# Interface mutants of a nanobody against a DUF465 protein

The target was a DUF465 domain-containing protein from a Nitrospirota bacterium.

Target sequence: MREQEIMDVLRAENEEFRKLEQEHRALDMKLQQYEGKPYLTAEDEIQIKSIKKQKLARKDRMAELIRQYKRMALANN

Starting nanobody, numbered sequentially along the chain: EVQLVESGGGLVQAGGSLRLSCAASGFTVSTNSMGWYRQAPGKQRVVVASIFKRGIIIYPDSVKGRFTISRDNAKNTVYLQMNSLKPEDTAVYYCAKIEWSGQEFTFHWGQGTQVTVSS

The predicted pose of the binder on its target:
């Protein structure tokens, strides 16, 4: 089974995946707000690091869901 | 109690067709993810068709275009139409109820039905 087919199933069937995708997109938009600033404060740099960490966590969980749905194909529990 | 009973297996010549049936009880097929799996001797049990709760259907490339999963909600039954059968399709075919716990998939299996494709 192809990864895009698995993602289509997850978007339709898995509420956690939909929430993670939405949150990842929202964090991406927050991060883009810093790209236009001429100067970044120390607080800005802390916030950017925090947003990147949160983004990565969502992406990692989505990848795990994709792996679990791929494993369904082998019935290996 | 969840029960799945497969039928429709048998011996068929290569190029032929078979239709497998999976009569379900103890749950409703239309609100659950269902699949057909097959297992050849000494091989791992592998998916040949899945139908998810919201109706998305997935086939592996090895059977795509030849096999069709469907369900009849009035009869609480899942079908596998198998066309253009090949000797490599020889296996025991199992119907499965597929459950997602939030962390892993678990399965309820039928007893299986033998499909043998002769050259």
């Amino acid at each position: 089974m192809r990864e895009q087919e698995i993602m289509d199933v997850l978007r339709a069937e898995n509420e956690e995946f939909r929430k993670l995708e939405q949150e990842h997109r929202a964090l991406d938009m927050k991060l883009q707000q810093y790209e236009g600033k001429p100067y970044l404060t120390a607080e800005d740099e802390i916030q950017i690091k925090s947003i990147k960490k949160q983004k990565l966590a969502r992406k990692d969980r989505m990848a795990e869901l994709i792996r679990q749905y791929k494993r369904m194909a082998l019935a290996n529990n | 109690e969840v029960q799945l009973v497969e039928s429709g297996g048998g011996l068929v010549q290569a190029g032929g067709s078979l239709r497998l049936s999976c009569a379900a009880s103890g749950f409703t097929v239309s609100t659950n993810s269902m699949g057909w799996y097959r297992q050849a001797p000494g091989k791992q049990r592998v998916v040949v068709a899945s139908i998810f709760k919201r109706g998305i259907i997935i086939y592996p490339d090895s059977v795509k275009g030849r096999f069709t999963i469907s369900r009849d909600n009035a009869k609480n039954t899942v079908y596998l139409q198998m066309n253009s059968l090949k000797p490599e399709d020889t296996a025991v075919y199992y119907c499965a109820k597929i459950e997602w716990s939030g962390q892993e998939f678990t399965f309820h299996w039928g007893q299986g039905t033998q499909v043998t494709v002769s050259s």

All structures and outcomes described here were predicted by a model, and none was measured in an experiment.

## 1. Gly55→Lys and Phe105→Thr

In the starting nanobody, Gly55 of CDR2 only grazed target Glu13, while Phe105 of CDR3 lay against target Gln68, Tyr69 and Met72. Changing them to lysine and threonine, respectively, made predicted binding far worse.

The mutant could not be placed on the target with confidence. Losing the aromatic ring was a plausible cause, although the lysine may have contributed. The starting design remained the current lead.

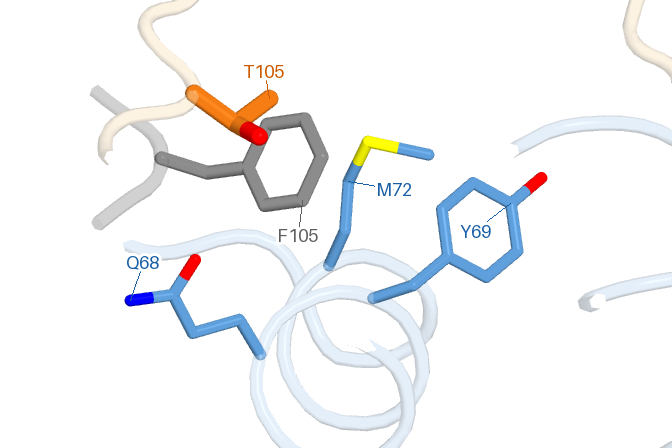
Phe105→Thr is shown with the old side chain in gray, the new one in orange, and target Gln68, Tyr69 and Met72 in blue. Only one of the repeated predictions is pictured each time, with dashes for its possible hydrogen bonds; the text follows the consensus of the predictions, so the two can differ.

## 2. Ile98→Met and Phe107→Gly

Both of these CDR3 residues rested on target Met72, and Phe107 also reached target Ala75. According to the model, Ile98→Met with Phe107→Gly appeared to compromise binding severely.

No reliable complex emerged, and the pair was dropped. Glycine probably left a gap in the hydrophobic cover over Met72 that a flexible methionine could not fill, but the two effects were not separated.

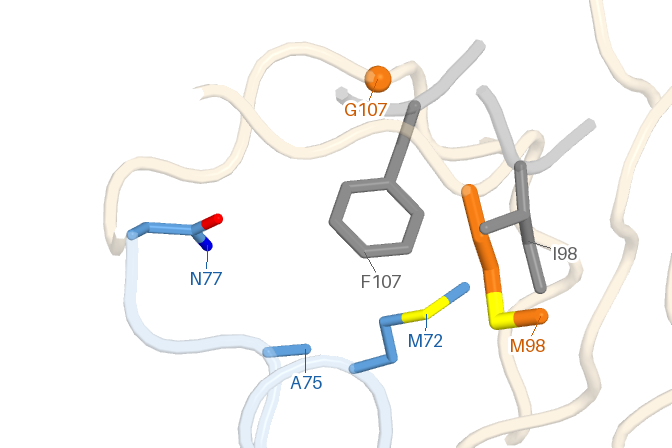
Phe107→Gly and Ile98→Met appear beside target Met72, Ala75 and Asn77.

## 3. Phe105→Asn

This mutant changed only the CDR3 ring that lay across target Gln68, Tyr69 and Met72. For Phe105→Asn, the direction of predicted binding was steeply downward.

The binding mode became uncertain, and phenylalanine was retained. Asparagine, like the earlier threonine, is small and polar, which suggested that this stretch of target helix needed a broad, largely nonpolar face against it.

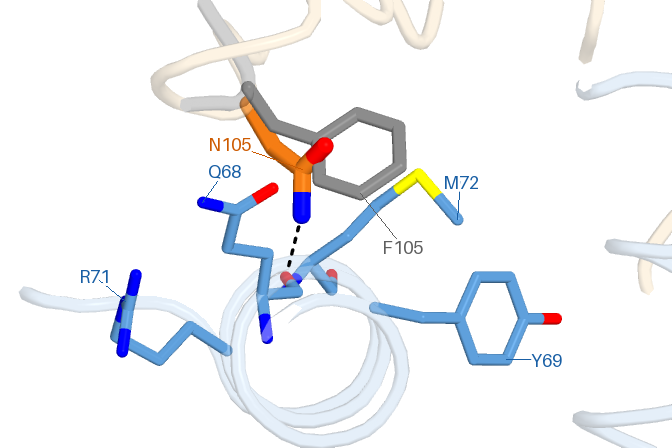
Phe105→Asn is drawn with target Gln68, Tyr69, Arg71 and Met72.

## 4. Arg54→Lys and Ile58→Asp

In CDR2, Arg54 leaned on target Glu13 and hydrogen-bonded to it through the backbone, close to the like charge of target Arg18. Binder Ile58 touched target Met1, Glu5 and Val9. With Arg54→Lys and Ile58→Asp, predicted affinity went up, and this mutant became the current lead.

Lys54 reproduced the arginine's contacts. Asp58 stayed against Val9 and added a salt bridge to target Arg2 and a hydrogen bond to target Tyr69, though it sat near the negative Glu5. Elsewhere in the binder, Gly55 gained a backbone hydrogen bond to Glu13, Ile56 settled against target Ala12 and Glu13, and Lys64 was no longer close to Arg2. The aspartate's new polar partners offered a likely explanation, but neither mutation was tested alone.

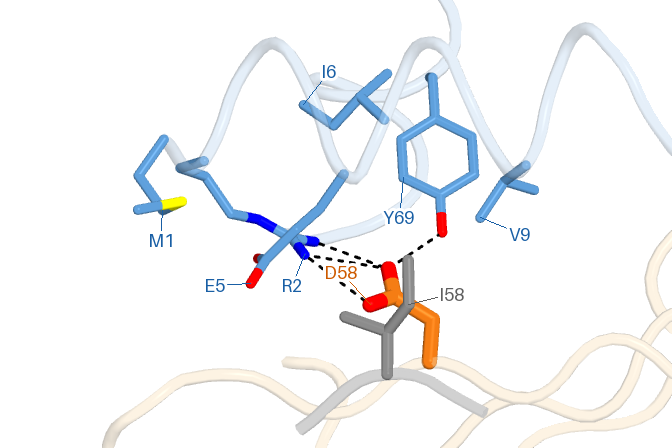
Ile58→Asp is shown among target Met1, Arg2, Glu5, Ile6, Val9 and Tyr69.

## 5. Trp100→Tyr and Gly102→Glu

In the current lead, Trp100 of CDR3 contacted target Leu10 and Asn14 and hydrogen-bonded to target Gln68. The backbone of nearby Gly102 hydrogen-bonded to target Arg61. In silico, the affinity of the Trp100→Tyr, Gly102→Glu mutant fell far below that of the current lead.

There was no dependable structure in which to check for a salt bridge between the glutamate and Arg61. The smaller ring or the loss of glycine's flexibility could have unsettled the loop, and neither change was kept.

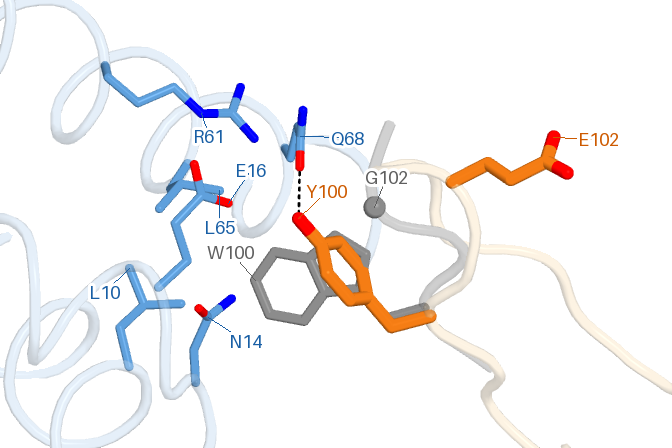
Trp100→Tyr and Gly102→Glu appear with target Leu10, Asn14, Glu16, Arg61, Leu65 and Gln68.

## 6. Phe52→Lys and Lys53→Glu

Phe52 of CDR2 nestled among target Val9, Glu13, Tyr69 and Met72, and its neighbor Lys53 made a backbone hydrogen bond to Glu13. The predicted consequence of Phe52→Lys with Lys53→Glu was much weaker binding.

The model found no convincing arrangement, and the current lead stood. Lysine would have put a charge into a mostly hydrophobic patch, while glutamate might have repelled Glu13. Either could have accounted for the loss.

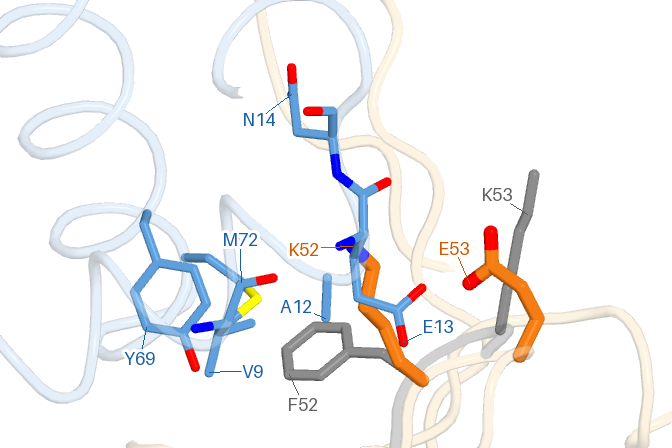
The Phe52→Lys, Lys53→Glu mutant is laid onto the earlier design's pose near target Val9, Glu13, Tyr69 and Met72.

## 7. Trp100→Ser and Phe105→His

Two CDR3 aromatics changed together: Trp100, which met target Leu10, Asn14 and Gln68, and Phe105, which covered target Gln68, Tyr69 and Met72. By the calculation, serine and histidine in their places appeared to undermine binding badly.

The contacts could not be assigned reliably, and the mutant was set aside. Both replacements are smaller and more polar, so lost hydrophobic surface was a reasonable inference, with each one's share unknown.

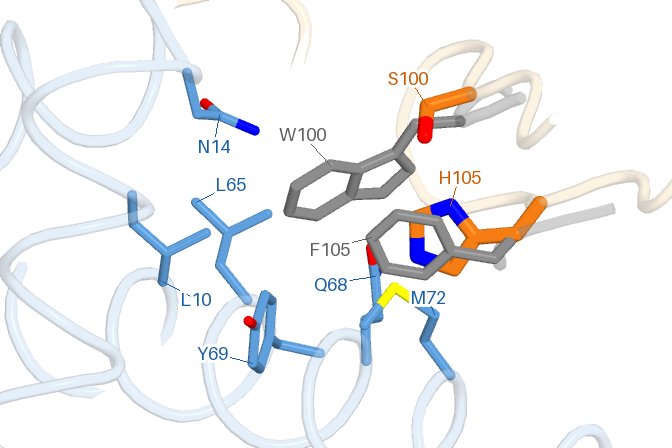
Phe105→His and Trp100→Ser are overlaid on the earlier design's pose with target Leu10, Asn14, Leu65, Gln68, Tyr69 and Met72.

## 8. Phe52→Lys and Trp100→Tyr

This mutant combined Phe52→Lys, at the CDR2 contact with target Val9, Glu13, Tyr69 and Met72, and Trp100→Tyr, at the CDR3 contact with target Leu10, Asn14 and Gln68. Predicted binding moved sharply downward.

No trustworthy complex formed in the model, and the pair was discarded. The glutamates of mutants 5 and 6 were therefore not needed for a large loss, although the result did not show which ring mattered more.

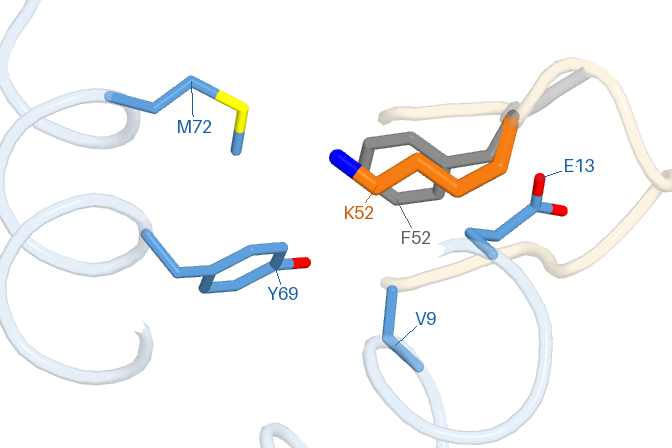
Phe52→Lys is superimposed on the earlier design's pose beside target Val9, Glu13, Tyr69 and Met72.

## 9. Gly55→Ala

Gly55→Ala added a methyl group to a CDR2 residue whose backbone hydrogen-bonded to target Glu13. Computed affinity was down by a wide margin.

Ala55 lost that bond and only brushed Glu13. Glycine can adopt backbone angles that are unfavorable for other residues, and the loop may have needed them to face the glutamate. Gly55 stayed.

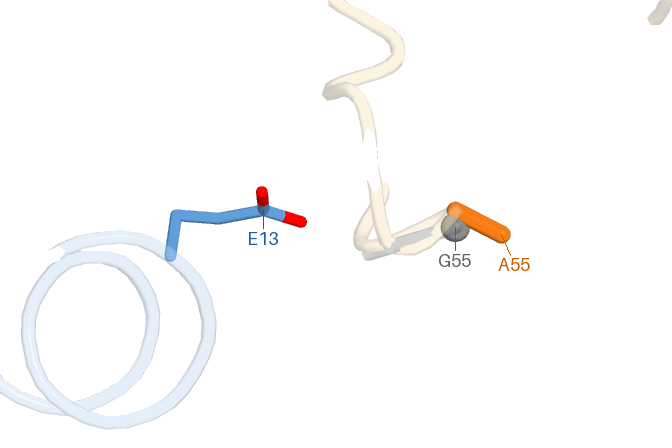
Gly55→Ala is drawn next to target Glu13.

## 10. Trp100→Thr

Trp100→Thr removed the CDR3 indole that touched target Leu10 and Asn14 and hydrogen-bonded to target Gln68. The mutant's modelled affinity declined greatly relative to the current lead.

Its position on the target was unresolved, and tryptophan was kept. This single mutation showed that position 100 mattered in its own right, probably because a short side chain could not span the surface that the indole covered.

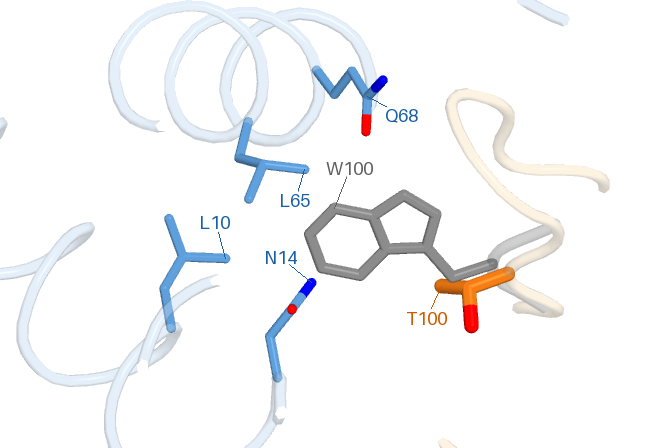
Trp100→Thr appears with target Leu10, Asn14, Leu65 and Gln68.

## 11. Ile56→Lys

Ile56 of CDR2 sat against target Val9, Ala12 and Glu13. The consequence of Ile56→Lys was an improvement in predicted binding, making this mutant the current lead.

Lys56 preserved those contacts, extended to target Asp8 and made a backbone hydrogen bond to Glu13. Its long hydrocarbon stem apparently stood in for isoleucine. The positive tip may also have suited this acidic helix, although no salt bridge was seen.

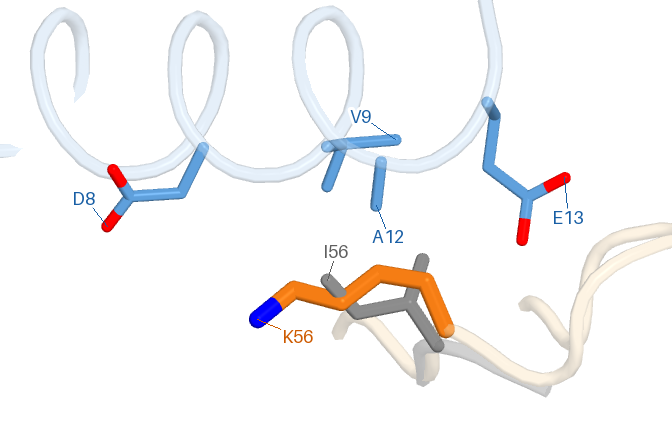
Ile56→Lys is shown alongside target Asp8, Val9, Ala12 and Glu13.

## 12. Lys54→Ser

Lys54 of CDR2 lay on target Glu13 and bonded to it through the backbone, with the positive target Arg18 nearby. In the prediction, Lys54→Ser appeared to weaken binding greatly.

Ser54 kept the backbone hydrogen bond, added another to Glu13 from its side chain and removed the like-charge pairing. However, binder Gly55 lost its bond to Glu13, and binder Lys56 lost contact with target Asp8 and Ala12. A long side chain, whether arginine or lysine, may have helped seat the whole loop in a way that one extra hydrogen bond could not replace. Lys54 was retained.

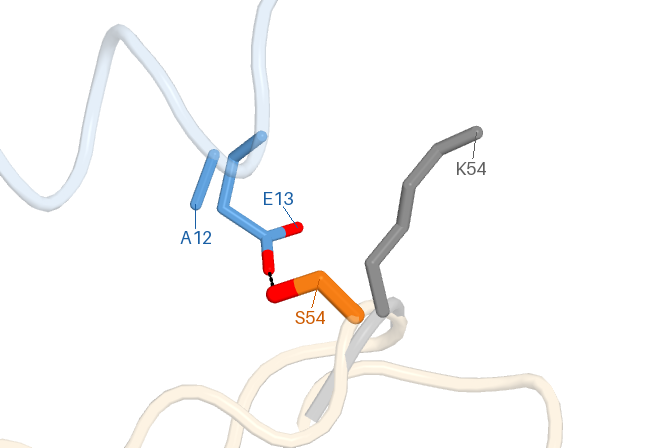
Lys54→Ser is drawn with target Ala12 and Glu13.

## 13. Phe52→Leu and Asp58→Val

In CDR2, Phe52 contacted target Val9, Glu13, Tyr69 and Met72. Binder Asp58, close to target Glu5, paired with target Arg2, touched Val9 and hydrogen-bonded to Tyr69. For Phe52→Leu with Asp58→Val, expected binding turned strongly downward.

The model gave no credible placement, so the current lead was unchanged. Valine could make neither of the aspartate's polar bonds, and leucine offered less surface than the ring, so both may have played a part.

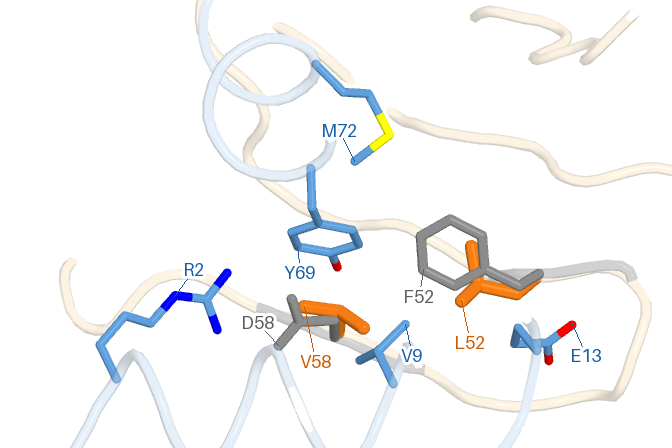
Phe52→Leu and Asp58→Val are laid onto the earlier design's pose with target Arg2, Val9, Glu13, Tyr69 and Met72.

## 14. Phe52→Ile

The CDR2 ring of Phe52 bridged target Val9 and Glu13 on one side and target Tyr69 and Met72 on the other. With Phe52→Ile alone, predicted affinity was far down.

No well-defined complex resulted, and the mutation was rejected. Hydrophobicity alone seemed insufficient here, perhaps because a branched chain could not fill the space of a flat ring.

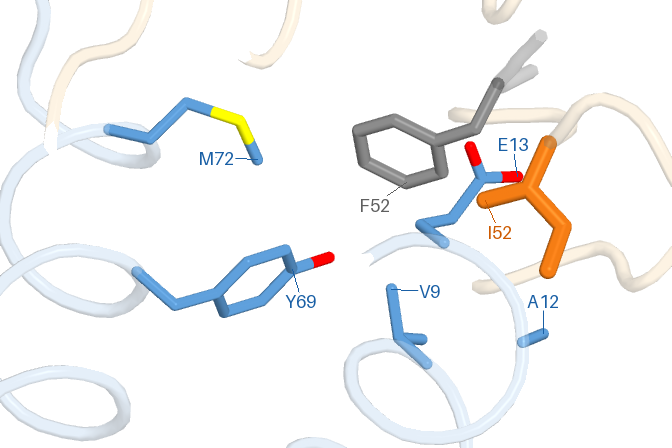
Phe52→Ile is shown among target Val9, Ala12, Glu13, Tyr69 and Met72.

## 15. Tyr59→Trp and Ile98→Val

Tyr59 of CDR2 had only marginal contact with target Arg2, while Ile98 of CDR3 pressed on target Met72. In silico, the Tyr59→Trp, Ile98→Val mutant had much lower affinity than the current lead and was not carried forward.

Without a reliable structure, the contacts did not explain so large a loss from two conservative changes. Crowding by the tryptophan and looser packing around the valine were both possible.

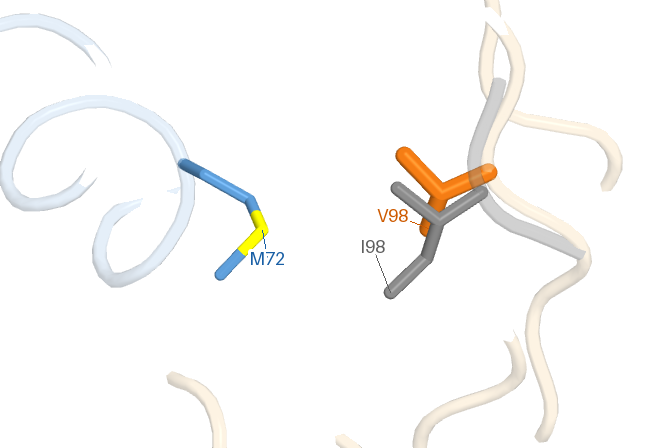
Ile98→Val is overlaid on the earlier design's pose next to target Met72.

## 16. Phe52→Leu

Phe52→Leu was next made alone, at the CDR2 site facing target Val9, Glu13, Tyr69 and Met72. Its modelled effect was a severe worsening of binding.

The nanobody's placement was uncertain even with Asp58 intact, and Phe52 stayed. Together with the isoleucine result, this pointed to a need for the size and flatness of an aromatic ring.

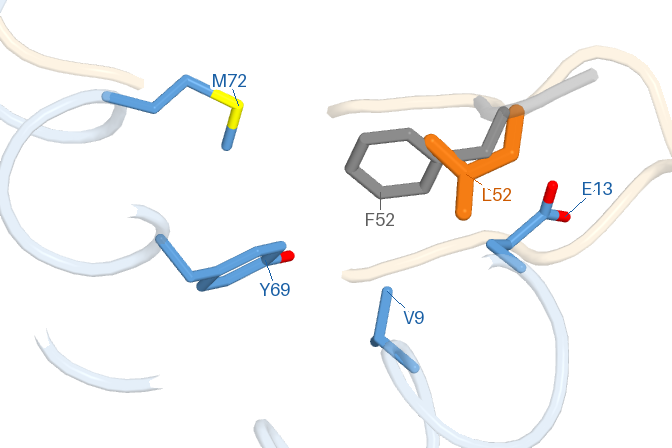
Phe52→Leu is superimposed on the earlier design's pose with target Val9, Glu13, Tyr69 and Met72.

## 17. Phe105→Tyr

Phe105→Tyr added a hydroxyl to the CDR3 ring resting on target Gln68, Tyr69 and Met72. According to the model, it appeared to boost binding, and the mutant became the current lead.

Tyr105 kept the same partners, with no new hydrogen bond to the target. Binder Trp100 left target Leu10 to lie against target Leu65 and Gln68, and binder Lys56 lost contact with target Asp8. Unlike threonine, asparagine and histidine, tyrosine preserved the six-membered ring. Its own contacts did not explain the gain, which may have come from the repacking of Trp100.

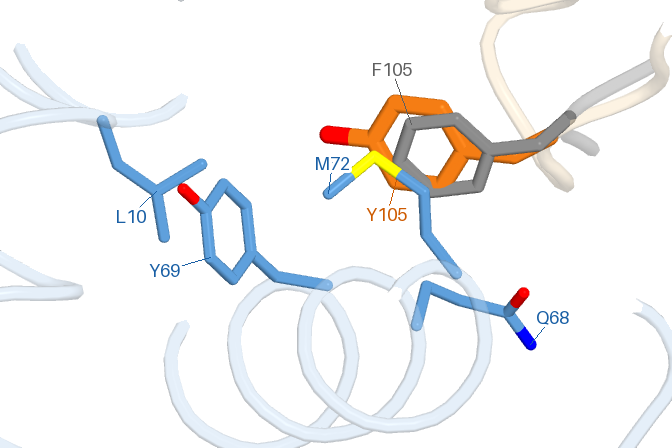
Phe105→Tyr appears with target Leu10, Gln68, Tyr69 and Met72.

## The final design and the target's preferences

Mutant 17 was the best design overall. It carried Arg54→Lys, Ile56→Lys, Ile58→Asp and Phe105→Tyr, had a confidently modelled interface and was predicted to bind far better than the starting nanobody.

Final sequence: EVQLVESGGGLVQAGGSLRLSCAASGFTVSTNSMGWYRQAPGKQRVVVASIFKKGKIDYPDSVKGRFTISRDNAKNTVYLQMNSLKPEDTAVYYCAKIEWSGQEYTFHWGQGTQVTVSS

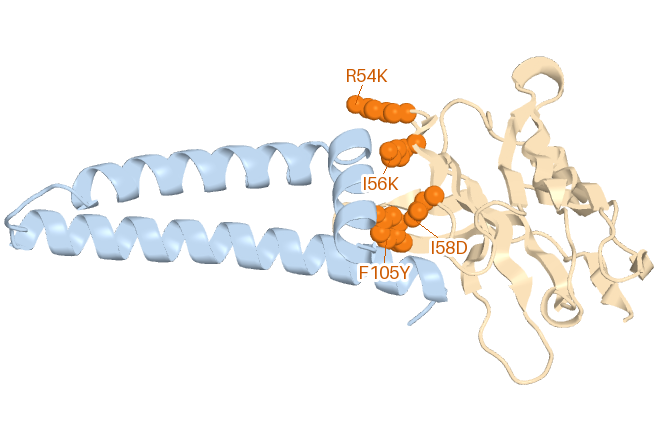
The whole final complex is shown with the target in pale blue, the binder in pale orange and the side chains that differ from the start as orange spheres.

The predictions favored a binder with an aromatic core: phenylalanine at 52 between target Val9 and Met72, tryptophan at 100 by target Leu65 and Gln68, and tyrosine, ahead of phenylalanine, at 105. Binder Ile98 and Phe107 added hydrophobic cover over Met72, though each was changed only in a double mutant. Framework Tyr37, Val46, Val47 and Trp109 held the target from Met72 to Ala75 and were never varied.

In CDR2, the predictions favored a backbone that wrapped target Glu13 in hydrogen bonds, with a long side chain at 54, glycine at 55 and lysine at 56. Aspartate at 58 complemented target Arg2 and Tyr69, although its benefit was seen only together with Lys54.

The changes to avoid were aliphatic replacements at 52, small polar residues at 100 or 105, serine at 54 and even a methyl group at 55. In these models, new charges were accepted at 56 and 58, near oppositely charged target residues, while the core needed its rings.